The starting design is a 75-residue minibinder that lays two helices across the strands and loops of its target, a DUF2283 domain-containing protein.

Target: MNSVRITYDSEGDTLYISFGQPRGGTGYQISDQILLRLEPAGCVPVGLTIFNFLHHINSGQGIELDDVDDDLATALASKPVSQFLRVRKHNGKLAAYLREPSLREAVST

Starting binder: KRKKEIEQYDNLYDTAKDLAELLKNNPGMSPSKRKLLKKYFYSHIKRAKRLAKRVEGFGDIDFKKEIEALEKKIQ

Predicted complex (target, then binder):
């Protein structure tokens, strides 16, 4: 899948990012604000859902992640996801930072 | 135009489906986390229902069956 589609739902303040054609997958809640969808058989990301998107991007604060297994860690480091989430270790815990210029540009259209 | 609305429905439904599976498959989830995910789930269901009713040609019966199945899953 070659295209990335970004949709913002202003009613719910929820950002949806699709990596390719819409299709099924398994969703993993990696924090209270981030749902990462993977193909059923692997660690290939097919989508992201970011709840309370503008609230968090305007604050600029990192989103503390739950513990992630190896498959989730691989997906987070992959190019399609790392394009939108920068994951850093902060005080011994993983935190995700929204890559503001890419995501703000997508919702302004 | 209709393609954009179908994509929005798919976003809402796919997210609700993921939340329903998480709620069903994780009985040890903390009460506060379960409450949060239920809040997201029902918010997505409400918006999906509204969108399905608004857009003629969605095949309303099929969308209703899909949404009802998800609601039943988390009962």
């Amino acid at each position: 899948m070659n295209s990335v589609r970004i949709t913002y739902d202003s009613e719910g303040d929820t950002l949806y990012i699709s990596f390719g054609q819409p299709r099924g997958g398994t969703g993993y809640q990696i924090s209270d604000q981030i749902l990462l969808r993977l193909e059923p058989a692997g660690c290939v990301p097919v989508g992201l859902t970011i709840f309370n998107f503008l609230h968090h991007i305007n604050s600029g604060q990192g989103i503390e992640l739950d513990d992630v297994d190896d498959d989730l860690a691989t997906a987070l480091a992959s190019k399609p996801v790392s394009q939108f989430l920068r994951v850093r270790k902060h005080n011994g815990k993983l935190a995700a930072y929204l890559r503001e210029p890419s995501l703000r540009e997508a919702v302004s259209t | 135009k209709r393609k954009k609305e179908i994509e929005q429905y798919d976003n809402l439904y796919d997210t609700a489906k993921d939340l329903a599976e998480l709620l069903k498959n994780n009985p040890g989830m903390s009460p506060s986390k379960r409450k949060l995910l239920k809040k997201y789930f029902y918010s997505h269901i409400k918006r999906a229902k509204r969108l399905a009713k608004r857009v003629e040609g969605f095949g309303d019966i099929d969308f209703k069956k899909e949404i009802e199945a998800l609601e039943k899953k988390i009962q």

On helix 1, binder Asn11 rests on target Tyr16, Thr15 hydrogen-bonds to target Thr49, and Asp18 pairs with target Arg37. On helix 2, binder Tyr40 and His44 lie against target Phe51, flanked by salt bridges. Every structure and binding outcome here comes from prediction, not measurement.

Within the binder, the p.Asn11Phe/p.Leu22Thr change decreases predicted affinity. Binder Phe11 reaches beyond target Tyr16 to Thr7, Ser18 and Pro22, while position 22 stays peripheral. But binder Tyr40 loses its hydrogen bond to the target's Asp32 backbone, so the ring may disturb the fit.

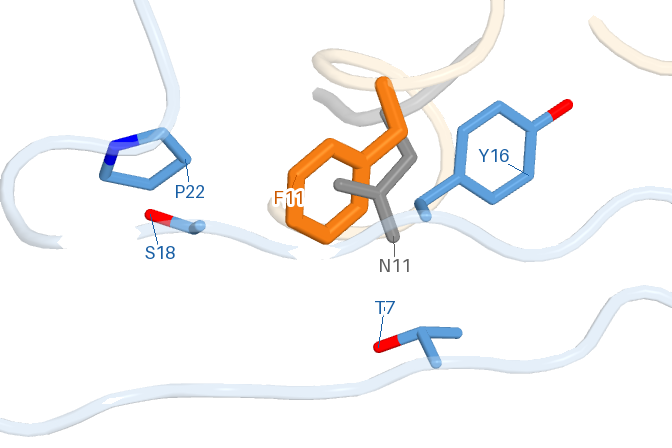
Binder p.Asn11Phe, old side chain gray and new orange, with target Thr7, Tyr16, Ser18 and Pro22 in blue. The close-ups each come from a single predicted structure, whose polar contacts are dashed; the text counts only contacts that most of the models share.

Mutant p.Thr15Glu/p.Leu22Ile shows a large loss in predicted affinity. The complex cannot be reliably placed, so we have no new contacts to read. Binder Thr15 sat against target Thr49 and Phe51, where a longer, charged side chain plausibly fits badly, though Ile22 may contribute.

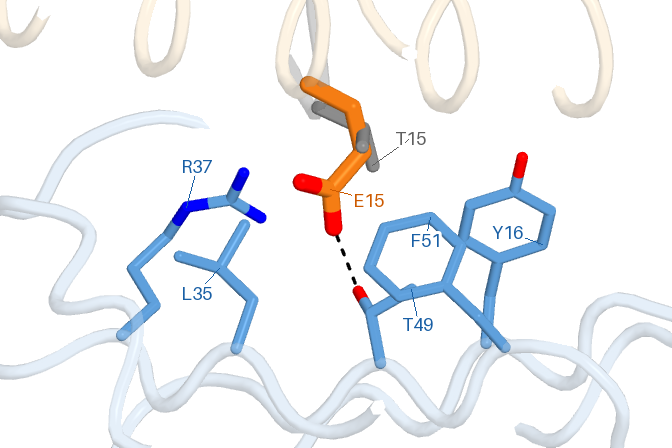
Binder p.Thr15Glu with target Tyr16, Leu35, Arg37, Thr49 and Phe51.

What p.Tyr40Phe/p.Arg50Gln does, basically, is reduce predicted binding. Binder Phe40 still meets target Phe51 but lacks the hydroxyl that bonded to the Asp32 backbone. Neutral binder Gln50 gives up the salt bridge to target Glu11. Either loss could matter.

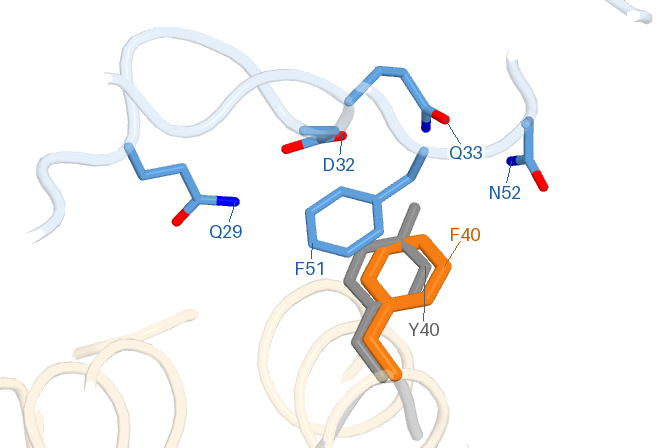
Binder p.Tyr40Phe with target Gln29, Asp32, Gln33, Phe51 and Asn52.

Were the binder to take on p.Gln8Met/p.Asn11Tyr/p.Asp18Tyr, we would expect weaker binding. Its Met8 and Tyr11 both reach target Thr7, and the two tyrosines add hydrogen bonds. However, binder position 18 surrenders its salt bridge to target Arg37, which may outweigh those gains.

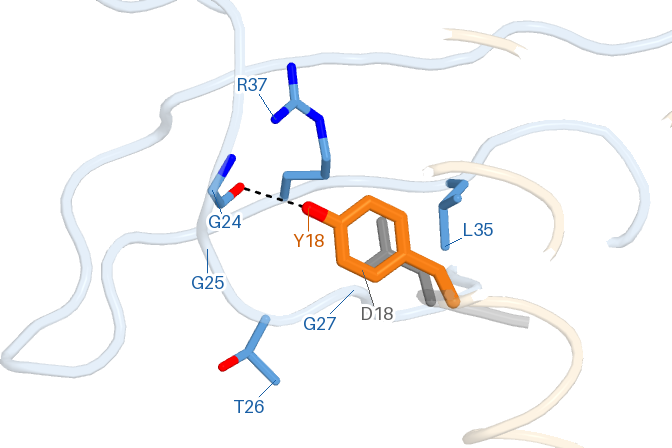
Binder p.Asp18Tyr with target Gly24 to Gly27, Leu35 and Arg37.

The p.Gln8Leu/p.Leu12Met change increases predicted affinity. Both binder positions only grazed the target before. Now Leu8 lies against target Thr7 and Tyr16, and Met12 also meets Tyr16, whose ring probably suits these hydrophobic partners. This mutant becomes the parent sequence, the best so far, on which we build.

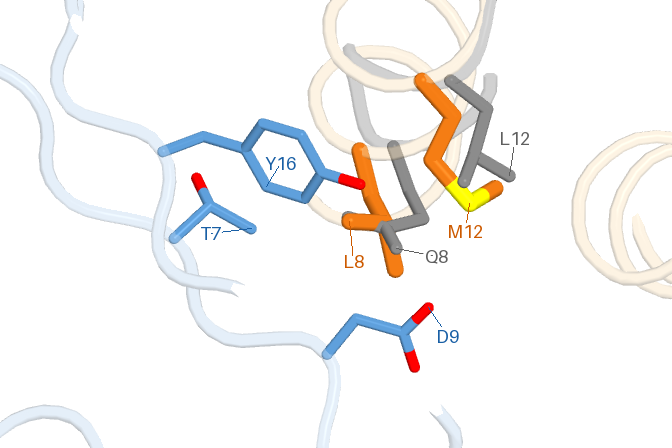
Binder p.Gln8Leu/p.Leu12Met with target Thr7, Asp9 and Tyr16.

Mutant p.Asn11Gly/p.Tyr40Arg brings a predicted gain in affinity. Binder Gly11 largely lets go of target Tyr16, while binder Thr15 now reaches it, perhaps because the helix can settle closer. Binder Arg40 keeps tyrosine's contacts with target Phe51 and the Asp32 backbone, and puts a positive charge near that acid. We cannot separate the replacements, and both enter the parent sequence.

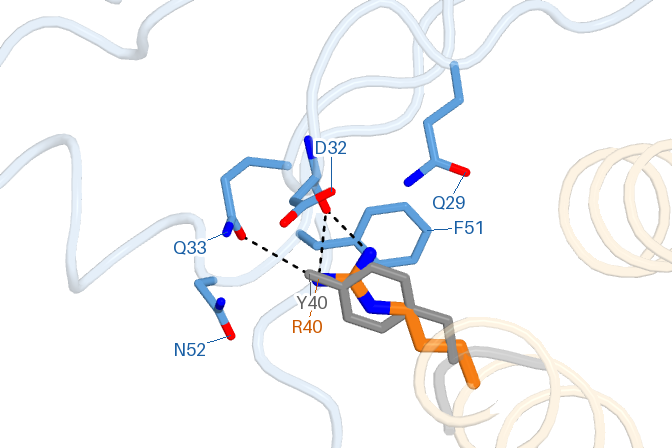
Binder p.Tyr40Arg with target Gln29, Asp32, Gln33, Phe51 and Asn52.

What p.Glu7Asn/p.Gly11Ala/p.Arg40Val does is sharply reduce modelled binding. Binder Asn7 still touches target Arg5, and Ala11 presses on target Tyr16. Binder Val40 retains target Phe51 but cannot bond to the Asp32 backbone. That lost bond and crowding at position 11 are both plausible causes.

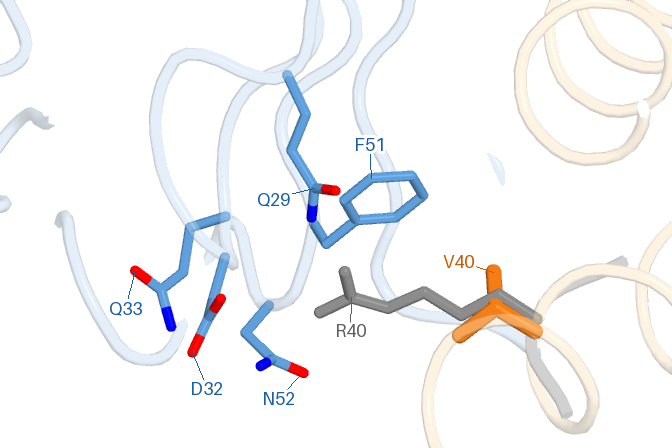
Binder p.Arg40Val with target Gln29, Asp32, Gln33, Phe51 and Asn52.

With p.Arg40Tyr/p.His44Lys, the expected result is weaker binding. Binder Tyr40 keeps arginine's main contacts. Binder Lys44, like histidine, bonds to target Tyr16, and adds a salt bridge to Asp9 and a hydrogen bond to Thr14. It no longer rests on that tyrosine, nor does binder Thr15, so packing there may matter more than extra polar links.

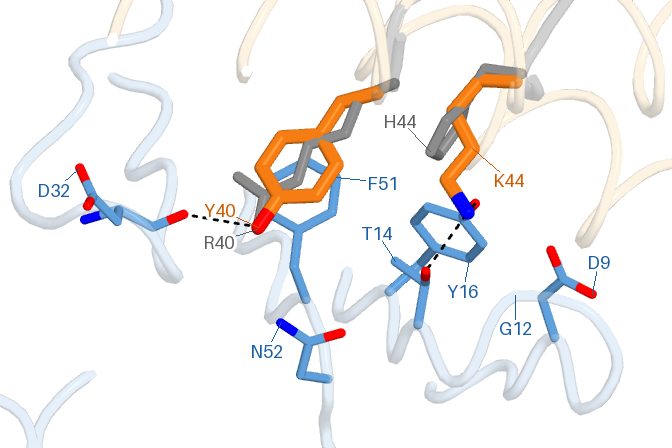
Binder p.Arg40Tyr/p.His44Lys with target Asp9, Gly12, Thr14, Tyr16, Asp32, Phe51 and Asn52.

The p.Tyr9His/p.Gly11Arg change greatly decreases predicted affinity. Binder position 9 loses its faint touch on target Arg23, while Arg11 reaches target Tyr16 and Pro22. Binder Asp10 loses both target Pro22 and its salt bridge to Arg23, suggesting that the bulky arginine displaces its neighbor.

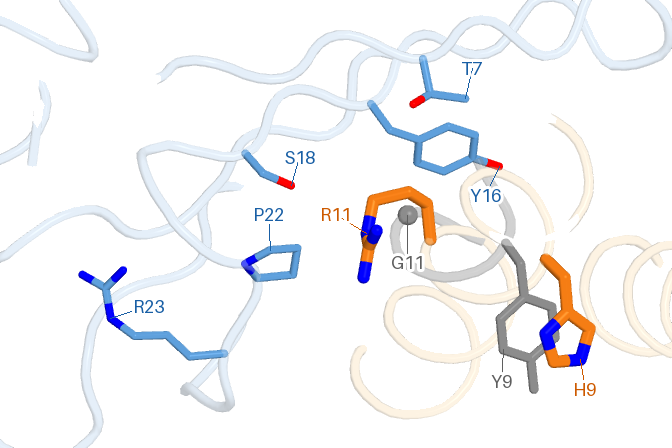
Binder p.Tyr9His/p.Gly11Arg with target Thr7, Tyr16, Ser18, Pro22 and Arg23.

Mutant p.Asp18Gln/p.Leu22Gln shows a loss in computed affinity. Binder Gln18 adds a bond to the target's Gly25 backbone but cannot form aspartate's salt bridge with Arg37, which binder Asp14 takes over. Position 22 remains marginal. As with tyrosine at 18, the missing charge is a likely cost.

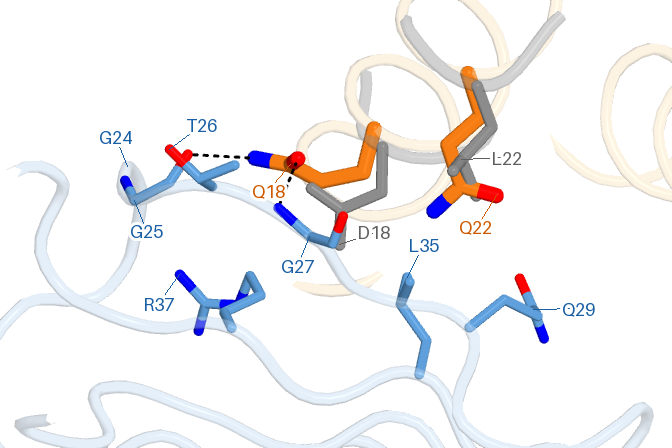
Binder p.Asp18Gln/p.Leu22Gln with target Gly24 to Gly27, Gln29, Leu35 and Arg37.

What p.Leu8Met/p.Tyr13Arg/p.Arg47His does is reduce predicted binding. Binder Met8 misses target Tyr16, and His47 trades the salt bridge with target Asp9 for a hydrogen bond. Binder Arg13 loses tyrosine's contact with target Arg23, perhaps through charge repulsion, and binder Asp10 lets go of that arginine too.

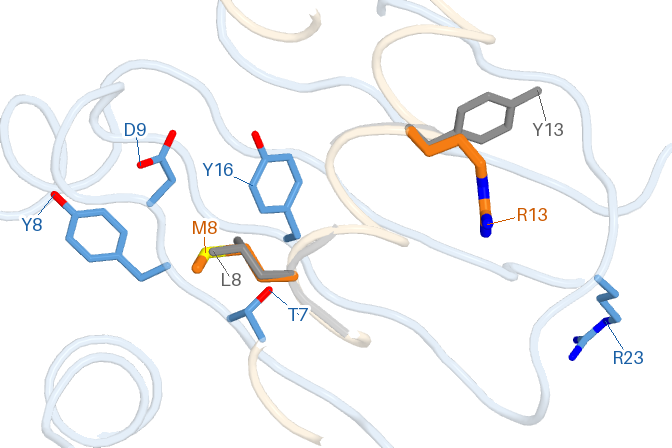
Binder p.Leu8Met/p.Tyr13Arg with target Thr7, Tyr8, Asp9, Tyr16 and Arg23.

Were the binder to carry p.Glu7Leu/p.Gly11Val, we would expect much weaker binding. Its Leu7 still meets target Arg5. Binder Val11 now contacts target Tyr16, while Leu8 loses both that ring and target Asp9. Again, a side chain at 11 may be propping the helix away.

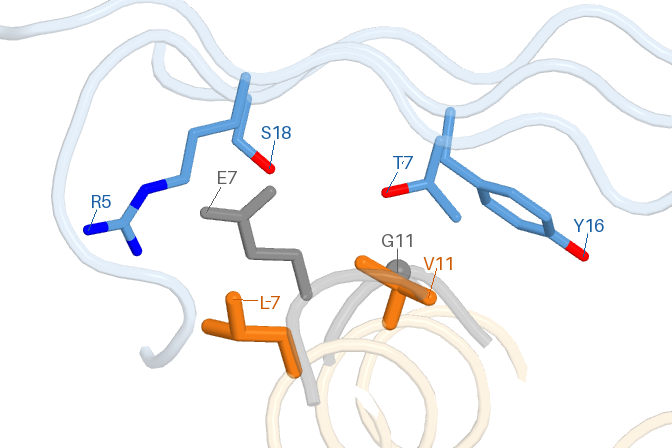
Binder p.Glu7Leu/p.Gly11Val with target Arg5, Thr7, Tyr16 and Ser18.

The p.Lys1Ser/p.Lys33Arg/p.Leu37Asn change increases predicted affinity. Binder position 1 stays clear of the target. Binder Arg33 keeps lysine's salt bridges to target Asp32 and Asp66 and adds packing on Gln29 and Ser31. Where binder Leu37 brushed target Gln29, Asn37 hydrogen-bonds to it. This polar patch seems to suit polar partners, and all three replacements join the parent sequence.

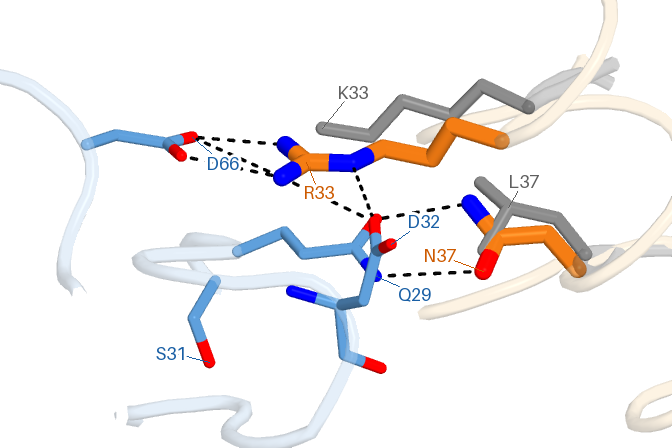
Binder p.Lys33Arg/p.Leu37Asn with target Gln29, Ser31, Asp32 and Asp66.

Mutant p.Tyr9Met/p.Tyr13Asn gives a predicted loss in affinity. Neither new residue holds the target, whereas binder Tyr13 lay against target Arg23 and Tyr9 skimmed it. Binder Asp10 and Asp14 also lose their links to that arginine, so the rings may help position it.

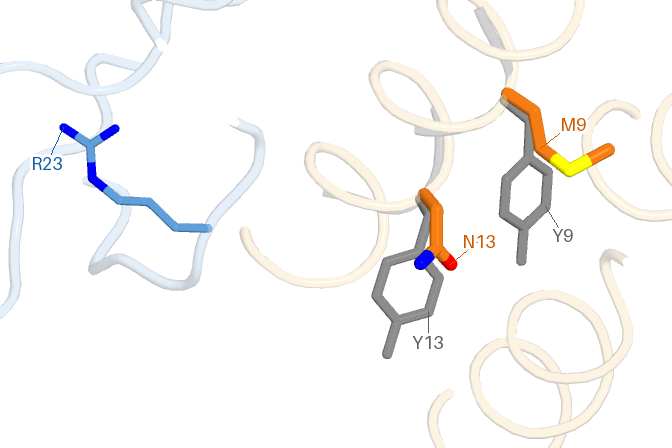
Binder p.Tyr9Met/p.Tyr13Asn with target Arg23.

What p.Arg33His/p.Leu36Arg does, basically, is leave predicted binding about where it was. Binder His33 exchanges two salt bridges for hydrogen bonds to target Gln29 and Asp32, while binder Arg36 and Arg40 gain salt bridges to Asp32. These shifts may cancel, and the parent sequence stays.

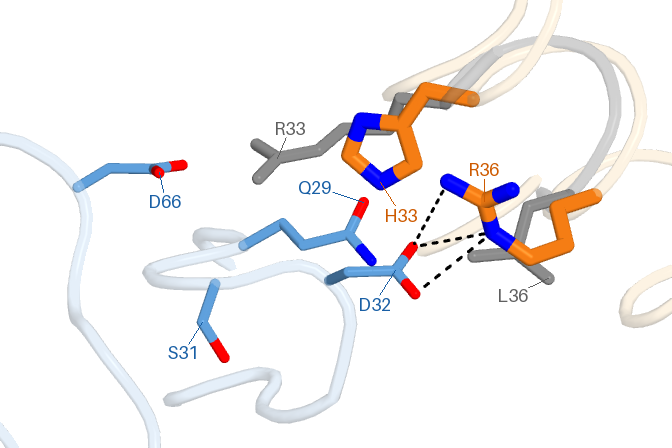
Binder p.Arg33His/p.Leu36Arg with target Gln29, Ser31, Asp32 and Asp66.

With p.Asp10Ser/p.Arg40Glu/p.Glu66Asp, the expected result is a loss of binding. Binder Ser10 and Asp66, the latter on helix 3, both drop salt bridges to target Arg23, one lacking the charge and the other perhaps the reach. Binder Glu40 keeps target Phe51 but loses the hydrogen bonds to Asp32 and Gln33.

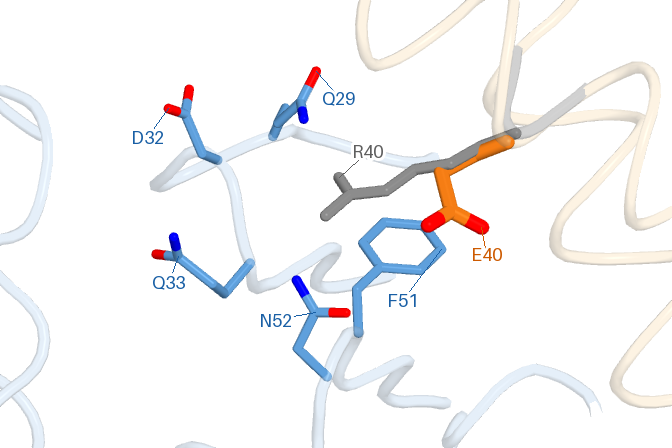
Binder p.Arg40Glu with target Gln29, Asp32, Gln33, Phe51 and Asn52.

The p.Asp10His/p.Leu22Tyr change decreases predicted affinity. Binder Tyr22 goes well beyond leucine's light touch, meeting target Tyr28 and bonding to the Gln29 backbone. But binder His10 abandons target Pro22 and Arg23, and binder Tyr13, Asp14 and Ile61 lose that arginine as well, probably the greater effect.

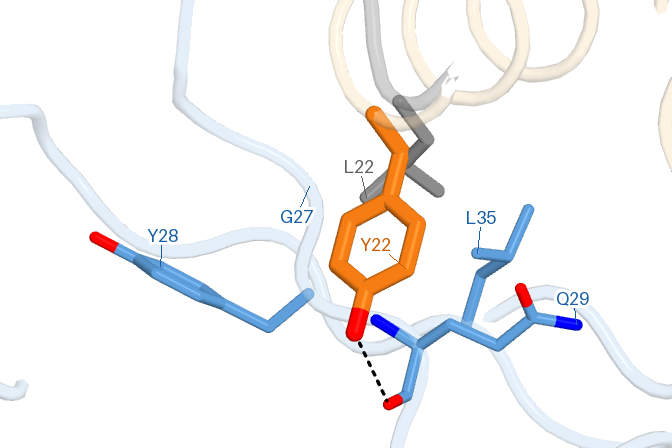
Binder p.Leu22Tyr with target Gly27, Tyr28, Gln29 and Leu35.

The best design overall therefore carries p.Lys1Ser/p.Gln8Leu/p.Asn11Gly/p.Leu12Met/p.Lys33Arg/p.Leu37Asn/p.Tyr40Arg. It is predicted to bind far better than the start, with a confidently modelled interface.

Final binder: SRKKEIELYDGMYDTAKDLAELLKNNPGMSPSRRKLNKKRFYSHIKRAKRLAKRVEGFGDIDFKKEIEALEKKIQ

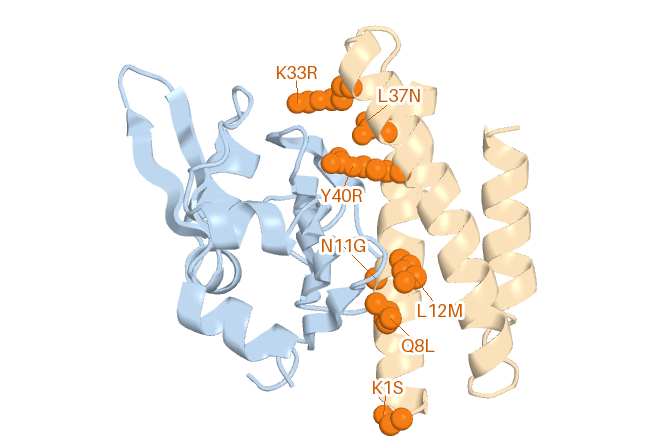
The final complex, target pale blue and binder pale orange, with side chains that differ from the start as orange spheres.

So what does this target want? The replacements came in groups, so single positions remain inferences. At the center, the predictions favor close packing around target Tyr16 and Phe51: hydrophobic side chains at binder positions 8 and 12, glycine at 11, a small hydrogen-bonding threonine at 15, and histidine at 44. At binder position 40 they favor a long donor, such as arginine, that lies on target Phe51 and reaches the Asp32 backbone.

Around that center, they favor complementary charge. Binder acids at 10 and 66, with Tyr13, hold target Arg23, and binder Asp18 pairs with target Arg37. Binder arginines at 47 and 50 face target Asp9 and Glu11. Target Asp32 takes a positive partner from binder position 33 or 36, and target Gln29 a polar one at 37.

The predictions argue against adding a side chain at binder position 11, putting a long acid at 15, removing the charge at 10 or 18, or losing the hydrogen bond at 40. Extra contacts that come at those prices do not appear to pay.